Biochemist: The target is a stress-response A/B barrel domain-containing protein from leotiomyceta, and the binder is a nanobody.

Target sequence: MSLTHTVLFQFKADVDSNDVKETCKGFLNLKDQCIHPTSNNPYIISVKGGKDNSPEGMQNGITHGFVLTFNSAEDRDYYVKSDSAHHAFVAKVGGFLEKVIVVDFEDGVY

Starting nanobody: QVQLQESGGGLVQAGGSLRLSCAASGNISSLYFMGWYRQAPGKEREFVAAIFEDGSIVYADSVKGRFTISRDNAKNTVYLQMNSLKPEDTAVYYCASDLPLYWGQGTQVTVSS

This is the structural model for those sequences.
């Protein structure tokens, strides 16, 4: 069953705009950089993300959103717990972030 | 909430070694990772090393081969062994954990030539 991994960032206000852009590009590049140890192939189906542009004013400080799709919860678990490209990304960009919200779901499961 | 307390900083000659410690307390039951960042005067805070819950480790290129991060799970403490220190390693070293990062107060490392 397909799994959606939703990640919302609030970047710290004083982070340089180039660092924000490079962080976003780095997150999108994980689609190609994250390799499954069994298949030796990329395993993330899609990564989409960008700067918030909602007019509703309900961001609660969130500045950027990212949505990843996995084939399974097992692939999402590997990504979160073990993937070396993901770990390097987290360590590199962690100092730029004021808030992180993560919500995962399978479509249609309530 | 997590509290982080660094120790072990000091003054050392180039080529020397120091070992930093970071003890975590509070709501520590599922820390995703713990690591070290540093900030030299007039520079931005930069990543140094991290150890994740699964035991995997990441180093910045500038410290690979010289610094070693390790963890004592029984003490909820992370260590940074810094060998072959250079004057360029002079900075305040901050322990950090999770996302968004909880920060310690920092410990000064000064490497003289």
């Amino acid at each position: 069953m397909s799994l959606t991994h939703t990640v919302l960032f609030q970047f710290k206000a004083d982070v340089d705009s180039n660092d924000v852009k490079e962080t976003c590009k780095g997150f999108l590049n994980l689609k190609d950089q994250c390799i499954h140890p069994t298949s030796n192939n990329p395993y993330i189906i899609s990564v989409k993300g960008g700067k918030d542009n909602s007019p509703e004013g309900m961001q609660n400080g969130i500045t950027h959103g990212f949505v990843l799709t996995f084939n399974s919860a097992e692939d999402r678990d590997y990504y979160v717990k073990s993937d070396s490209a993901h770990h390097a990304f987290v360590a590199k960009v962690g100092g730029f972030l004021e808030k992180v919200i993560v919500v995962d779901f399978e479509d249609g499961v309530y | 909430q997590v509290q982080l307390q660094e120790s072990g900083g000091g003054l050392v000659q180039a080529g020397g070694s120091l070992r930093l410690s970071c003890a975590a307390s509070g709501n520590i039951s599922s820390l995703y990772f713990m690591g070290w960042y540093r900030q030299a005067p007039g520079k931005e805070r930069e990543f140094v090393a991290a150890i994740f819950e699964d035991g995997s480790i990441v180093y910045a290129d500038s410290v690979k081969g010289r610094f070693t991060i390790s963890r004592d799970n029984a003490k909820n403490t992370v260590y940074l062994q810094m060998n072959s220190l250079k004057p360029e390693d002079t900075a305040v070293y901050y322990c950090a954990s999770d996302l968004p990062l909880y920060w310690g107060q920092g410990t000064q490392v000064t490497v003289s030539s």

How does it sit?

Structural biologist: Mostly along the target's helical stretch from Val80 to Gly95. Numbered sequentially rather than by an antibody scheme, the nanobody's Tyr32 and Phe33 in CDR1 and Phe52 in CDR2 gather around target Val90. Framework residues Tyr37 and Phe47 meet target Ala91, and CDR3 reaches a neighboring strand. All structures and binding changes here are computed predictions, not measurements.

Biochemist: In CDR3, Leu101 rests against target Gly94. Can lysine in place of Leu101 be regarded as beneficial?

Structural biologist: Yes, it is predicted to help, and this candidate becomes the baseline. The lysine has no stable target partner, so the gain may be indirect. Binder Tyr32 and Glu44 gain hydrogen bonds to target His87 and the Asp16 backbone, respectively, although binder Leu99 leaves target Val90.

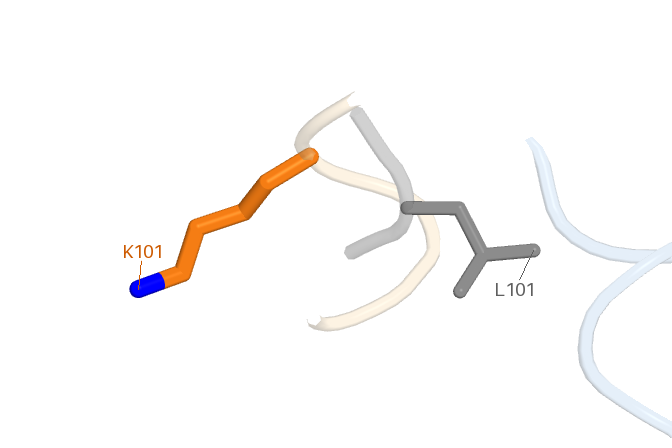
Lysine (orange) in place of Leu101 (gray), with the old binder laid onto the new pose and no target residues, otherwise blue, near enough to draw. The close-ups each come from a single predicted structure, whose polar contacts are dashed; the description keeps to bonds found in a majority of the models.

Biochemist: Next door, Pro100 lies against target Leu97 through Val100. Good or bad for binding: threonine in place of Pro100?

Structural biologist: Bad, by prediction. Threonine keeps target Leu97 and Glu98 but loses Lys99 and Val100. Proline's rigid ring probably shapes the loop to follow that strand.

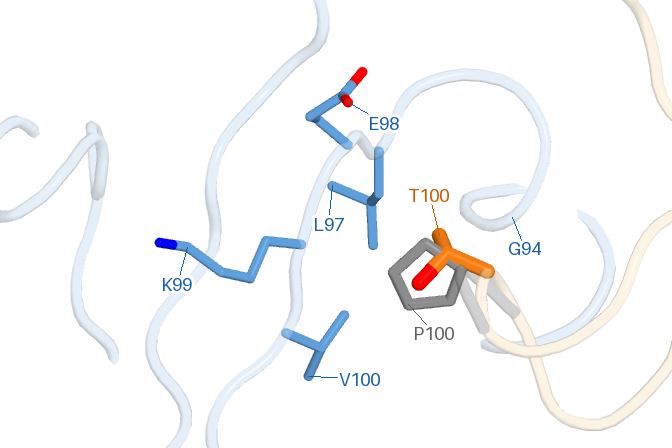
Threonine in place of Pro100, with target Gly94 and Leu97 through Val100.

Biochemist: Binder Tyr32 touches target Val80 and Val90, and hydrogen-bonds to His86, His87 and the Val80 backbone. How would lysine in place of Tyr32 change engagement?

Structural biologist: It greatly weakens predicted engagement. Lysine finds no lasting contact, and the nanobody sits differently. A flexible, charged chain seems a poor replacement for a ring that both packs and positions a hydroxyl.

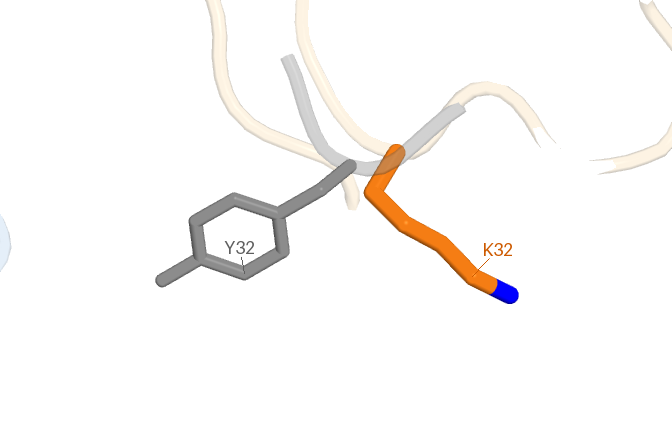
Lysine in place of Tyr32, with the old binder laid onto the new pose and no target residue near enough to draw.

Biochemist: Binder Phe52 covers target His87 and Val90. Is threonine in place of Phe52 beneficial?

Structural biologist: No, it is predicted to be very detrimental. No reliable pose emerges, so I can only infer that threonine is too small to cover that patch.

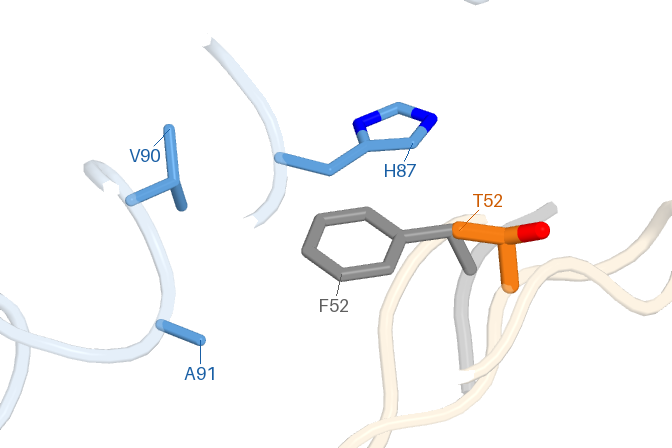
Threonine in place of Phe52, laid onto the earlier pose beside target His87, Val90 and Ala91.

Biochemist: In CDR3, Leu99 sits against target Gly94. Is glutamine in place of Leu99 good or bad?

Structural biologist: Bad for modelled binding. Glutamine only grazes target Val90, Gly94 and Val100, while binder Pro100 loses target Glu98 and Lys99. This largely nonpolar spot probably offers an amide little.

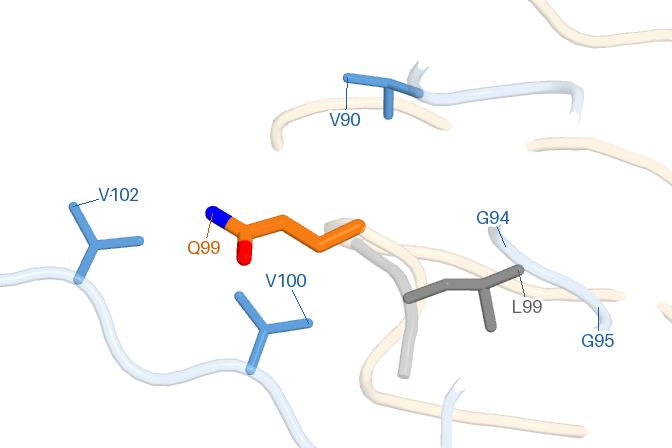
Glutamine in place of Leu99, with target Val90, Gly94 and Val100.

Biochemist: At that same contact with target Gly94, how would phenylalanine in place of Leu99 change engagement?

Structural biologist: It weakens predicted engagement. The ring reaches target Phe9, Val90, Val93, Leu97 and Val100, but binder Pro100 again loses target Glu98 and Lys99, and binder Trp103 leaves target Gly95. The bulk may win its own contacts at its neighbors' expense.

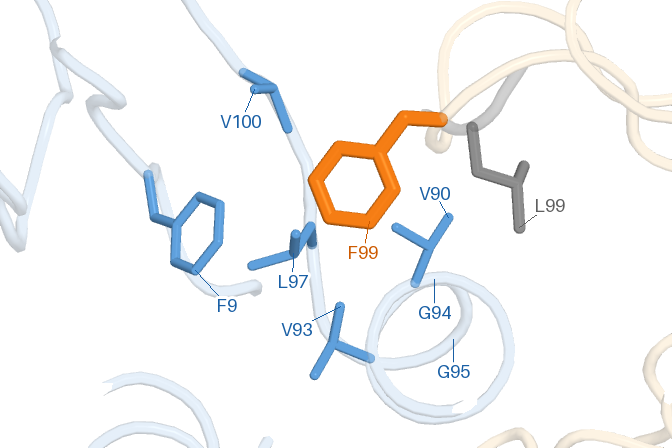
Phenylalanine in place of Leu99, with target Phe9, Val90, Val93, Leu97 and Val100.

Biochemist: Can aspartate in place of Leu99, still beside target Gly94, be considered beneficial?

Structural biologist: No, computed binding is far worse, with no dependable placement. Burying a charge against nonpolar surface would plausibly be costly. Leucine stays.

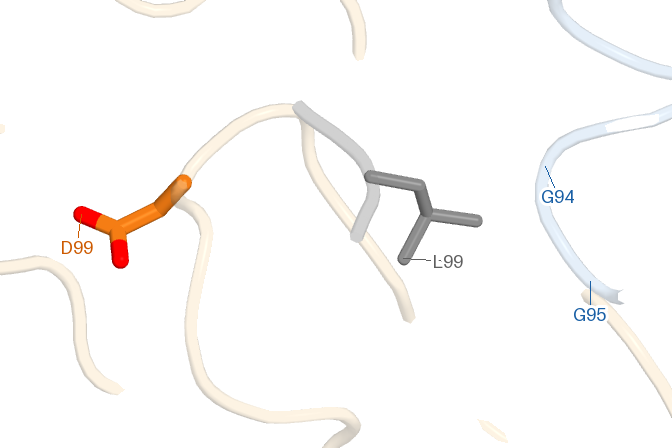
Aspartate in place of Leu99, laid onto the earlier pose beside target Gly94 and Gly95.

Biochemist: In the baseline, CDR2's Asp54 hydrogen-bonds to target His87. Good or bad: asparagine in place of Asp54?

Structural biologist: Good, by prediction, so the substitution joins Lys101 in the baseline. Asparagine bonds to the target's Lys81 backbone instead, and binder Phe52 gains contact with target Ala91. Unlike aspartate, an amide can donate a hydrogen bond to a backbone carbonyl, which may explain the gain.

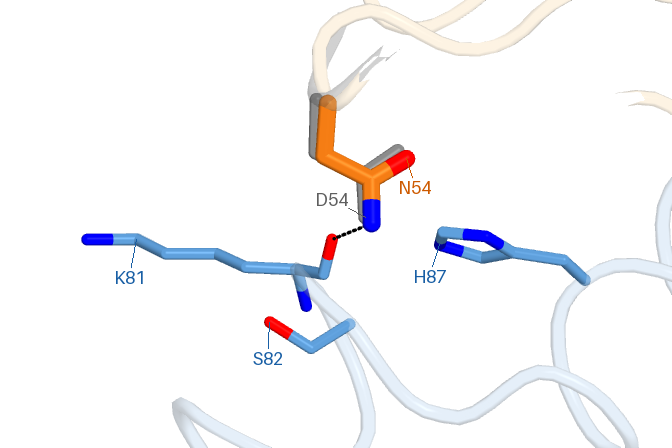
Asparagine in place of Asp54, with target Lys81, Ser82 and His87.

Biochemist: Binder Pro100 now contacts target Glu98, Lys99 and Val100. What would glutamine in place of Pro100 do to engagement?

Structural biologist: It is expected to weaken it sharply, and the pose becomes uncertain. As with threonine, losing proline's backbone constraint is a plausible cause.

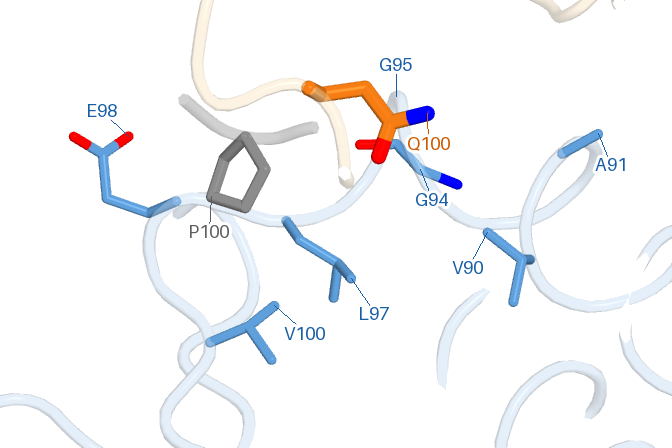
Glutamine in place of Pro100, laid onto the earlier pose near target Gly94, Leu97, Glu98 and Val100.

Biochemist: Binder Tyr32 still bonds to target Val80, His86 and His87. Is leucine in place of Tyr32 beneficial?

Structural biologist: No, it is strongly detrimental in the prediction. Leucine merely brushes target Val80 and His87, and binder Phe52 loses target Val90. Hydrophobicity without those hydrogen bonds appears insufficient.

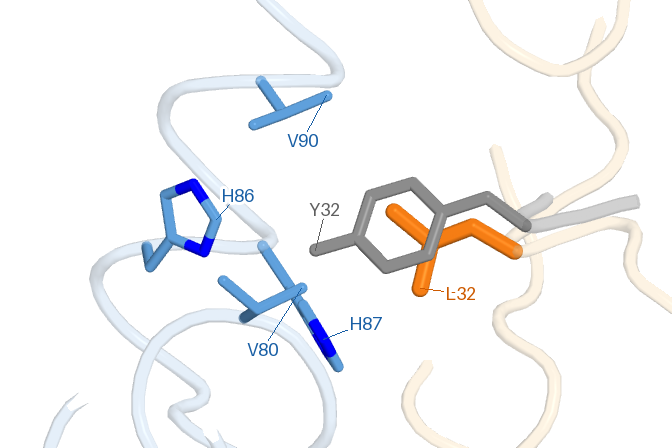
Leucine in place of Tyr32, with target Val80, His86, His87 and Val90.

Biochemist: Binder Asn54 bonds to the target's Lys81 backbone. Good or bad: glycine in place of Asn54?

Structural biologist: Very bad for predicted binding. Glycine hardly reaches Lys81, binder Phe52 and Val58 lose target Ala91, and binder Phe47 loses target Lys92. The amide may help seat this whole face, and glycine may also loosen the loop.

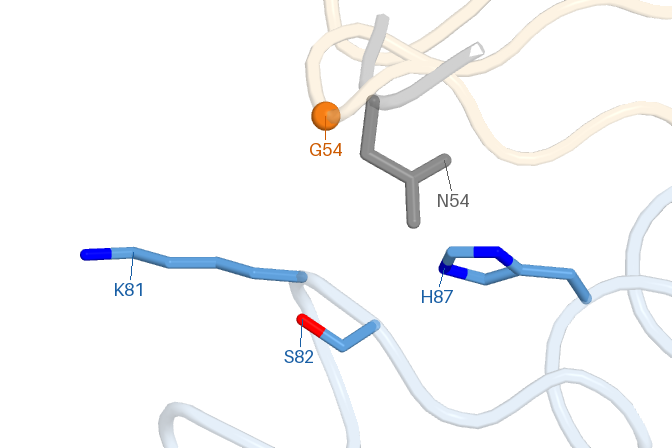
Glycine in place of Asn54, with target Lys81, Ser82 and His87.

Biochemist: How would aspartate in place of Tyr32 alter engagement, given tyrosine's bonds to target Val80 and both histidines?

Structural biologist: It weakens modelled engagement severely. Aspartate holds no steady contact, binder Asn54 and Ser56 lose their hydrogen bonds, and binder Phe52 leaves target Val90. It is probably too short to reach tyrosine's partners.

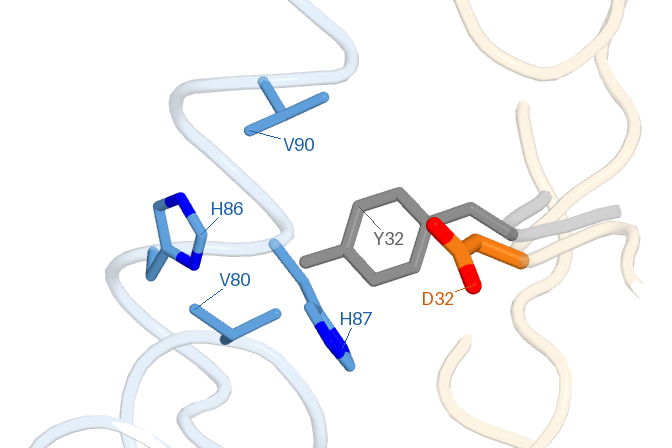
Aspartate in place of Tyr32, with target Val80, His86, His87 and Val90.

Biochemist: With those same partners available, can glutamine in place of Tyr32 be regarded as beneficial?

Structural biologist: No, predicted binding falls steeply. Glutamine just skims target Val80, and the same CDR2 contacts disappear. That suggests tyrosine also supports the neighboring loop's fit.

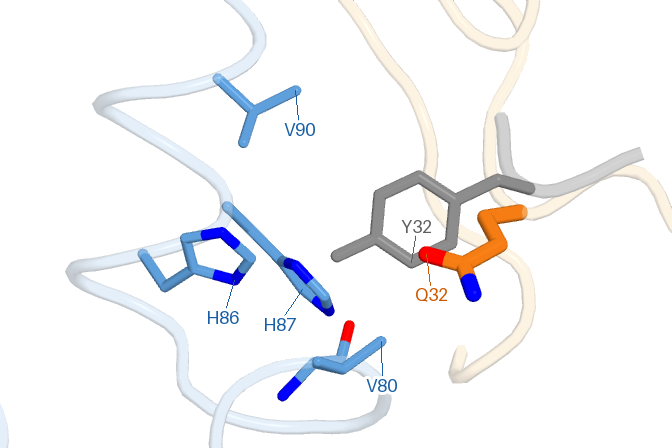
Glutamine in place of Tyr32, with target Val80, His86, His87 and Val90.

Biochemist: Binder Phe52 now spans target His87, Val90 and Ala91. Good or bad: isoleucine in place of Phe52?

Structural biologist: Very bad, by prediction, and there is no trustworthy pose to inspect. Together with threonine, this suggests the site needs a broad, flat ring, which neither branched side chain supplies.

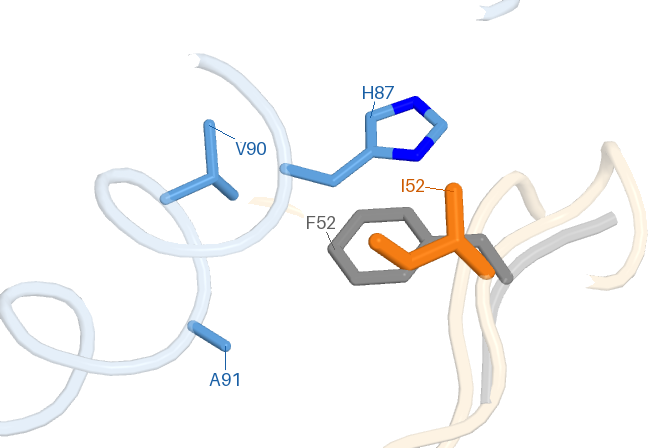
Isoleucine in place of Phe52, laid onto the earlier pose beside target His87, Val90 and Ala91.

Biochemist: How would histidine in place of Tyr32 change engagement at target Val80, His86 and His87?

Structural biologist: Predicted engagement is much weaker. The new ring makes no persistent contact, and binder Val58 loses target Ala91. Though aromatic and able to hydrogen-bond, histidine probably lacks tyrosine's reach.

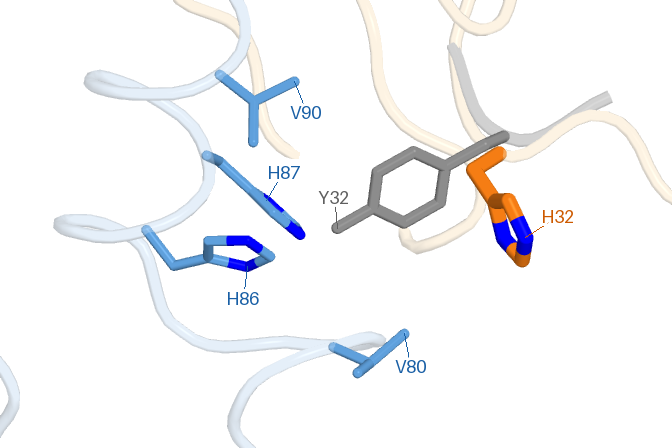
Histidine in place of Tyr32, with target Val80, His86, His87 and Val90.

Biochemist: In CDR1, Phe33 leans on target Val90. Is tyrosine in place of Phe33 beneficial?

Structural biologist: No, it is predicted to be inconsequential, so the baseline keeps phenylalanine. The ring still meets target Val90, though binder Val58 loses target Ala91. The hydroxyl apparently adds little.

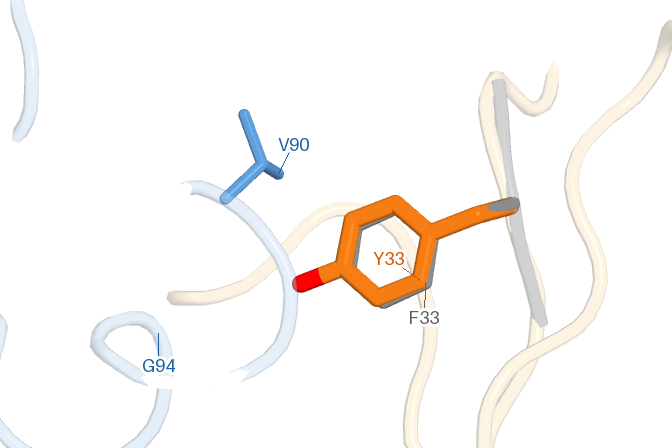
Tyrosine in place of Phe33, with target Val90 and Gly94.

Biochemist: In CDR2, Ser56 hydrogen-bonds to target His87. Good or bad: asparagine in place of Ser56?

Structural biologist: Good for predicted binding, and this candidate becomes the baseline. Asparagine keeps the bond to target His87, also packs against it, and adds a bond to the Ser82 backbone. Its greater length likely lets it bridge the two.

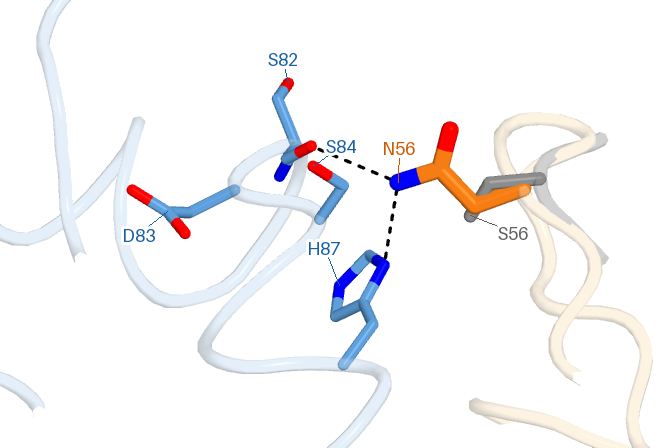
Asparagine in place of Ser56, with target Ser82, Asp83, Ser84 and His87.

Biochemist: Which candidate is best overall?

Structural biologist: The one carrying Lys101, Asn54 and Asn56. Its interface is confidently modelled, and its predicted binding is far better than the starting design's.

Its sequence: QVQLQESGGGLVQAGGSLRLSCAASGNISSLYFMGWYRQAPGKEREFVAAIFENGNIVYADSVKGRFTISRDNAKNTVYLQMNSLKPEDTAVYYCASDLPKYWGQGTQVTVSS

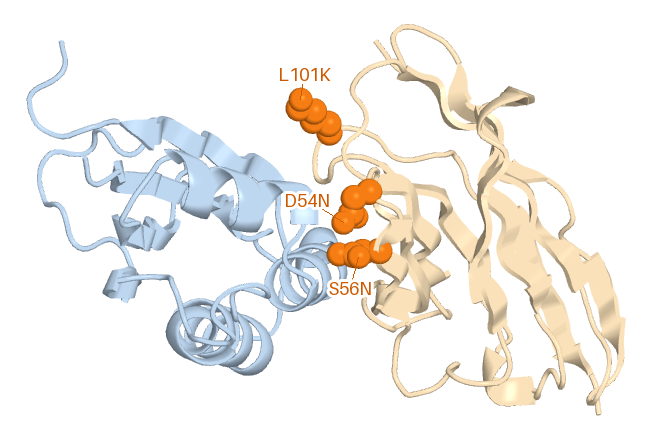
The final complex, with the target pale blue, the binder pale orange and side chains that differ from the start as orange spheres.

Biochemist: What does this target want from a binder?

Structural biologist: The predictions favor aromatic side chains against its helical face, with neutral hydrogen-bonding groups alongside. On the binder, that means tyrosine at 32 reaching target Val80 and His87, and phenylalanine at 52 covering target His87, Val90 and Ala91. Position 33 accepts either ring. Asparagines at binder positions 54 and 56 suit the target backbone at Lys81 and Ser82.

In CDR3, they favor the moderate nonpolar bulk of leucine at 99, proline at 100 along the target strand, and lysine over leucine at 101, despite its lack of steady contact. They disfavor replacing the rings at 32, 52 or 100, putting glycine at 54, or making 99 polar, charged or bulkier, even when the larger side chain touches more of the target.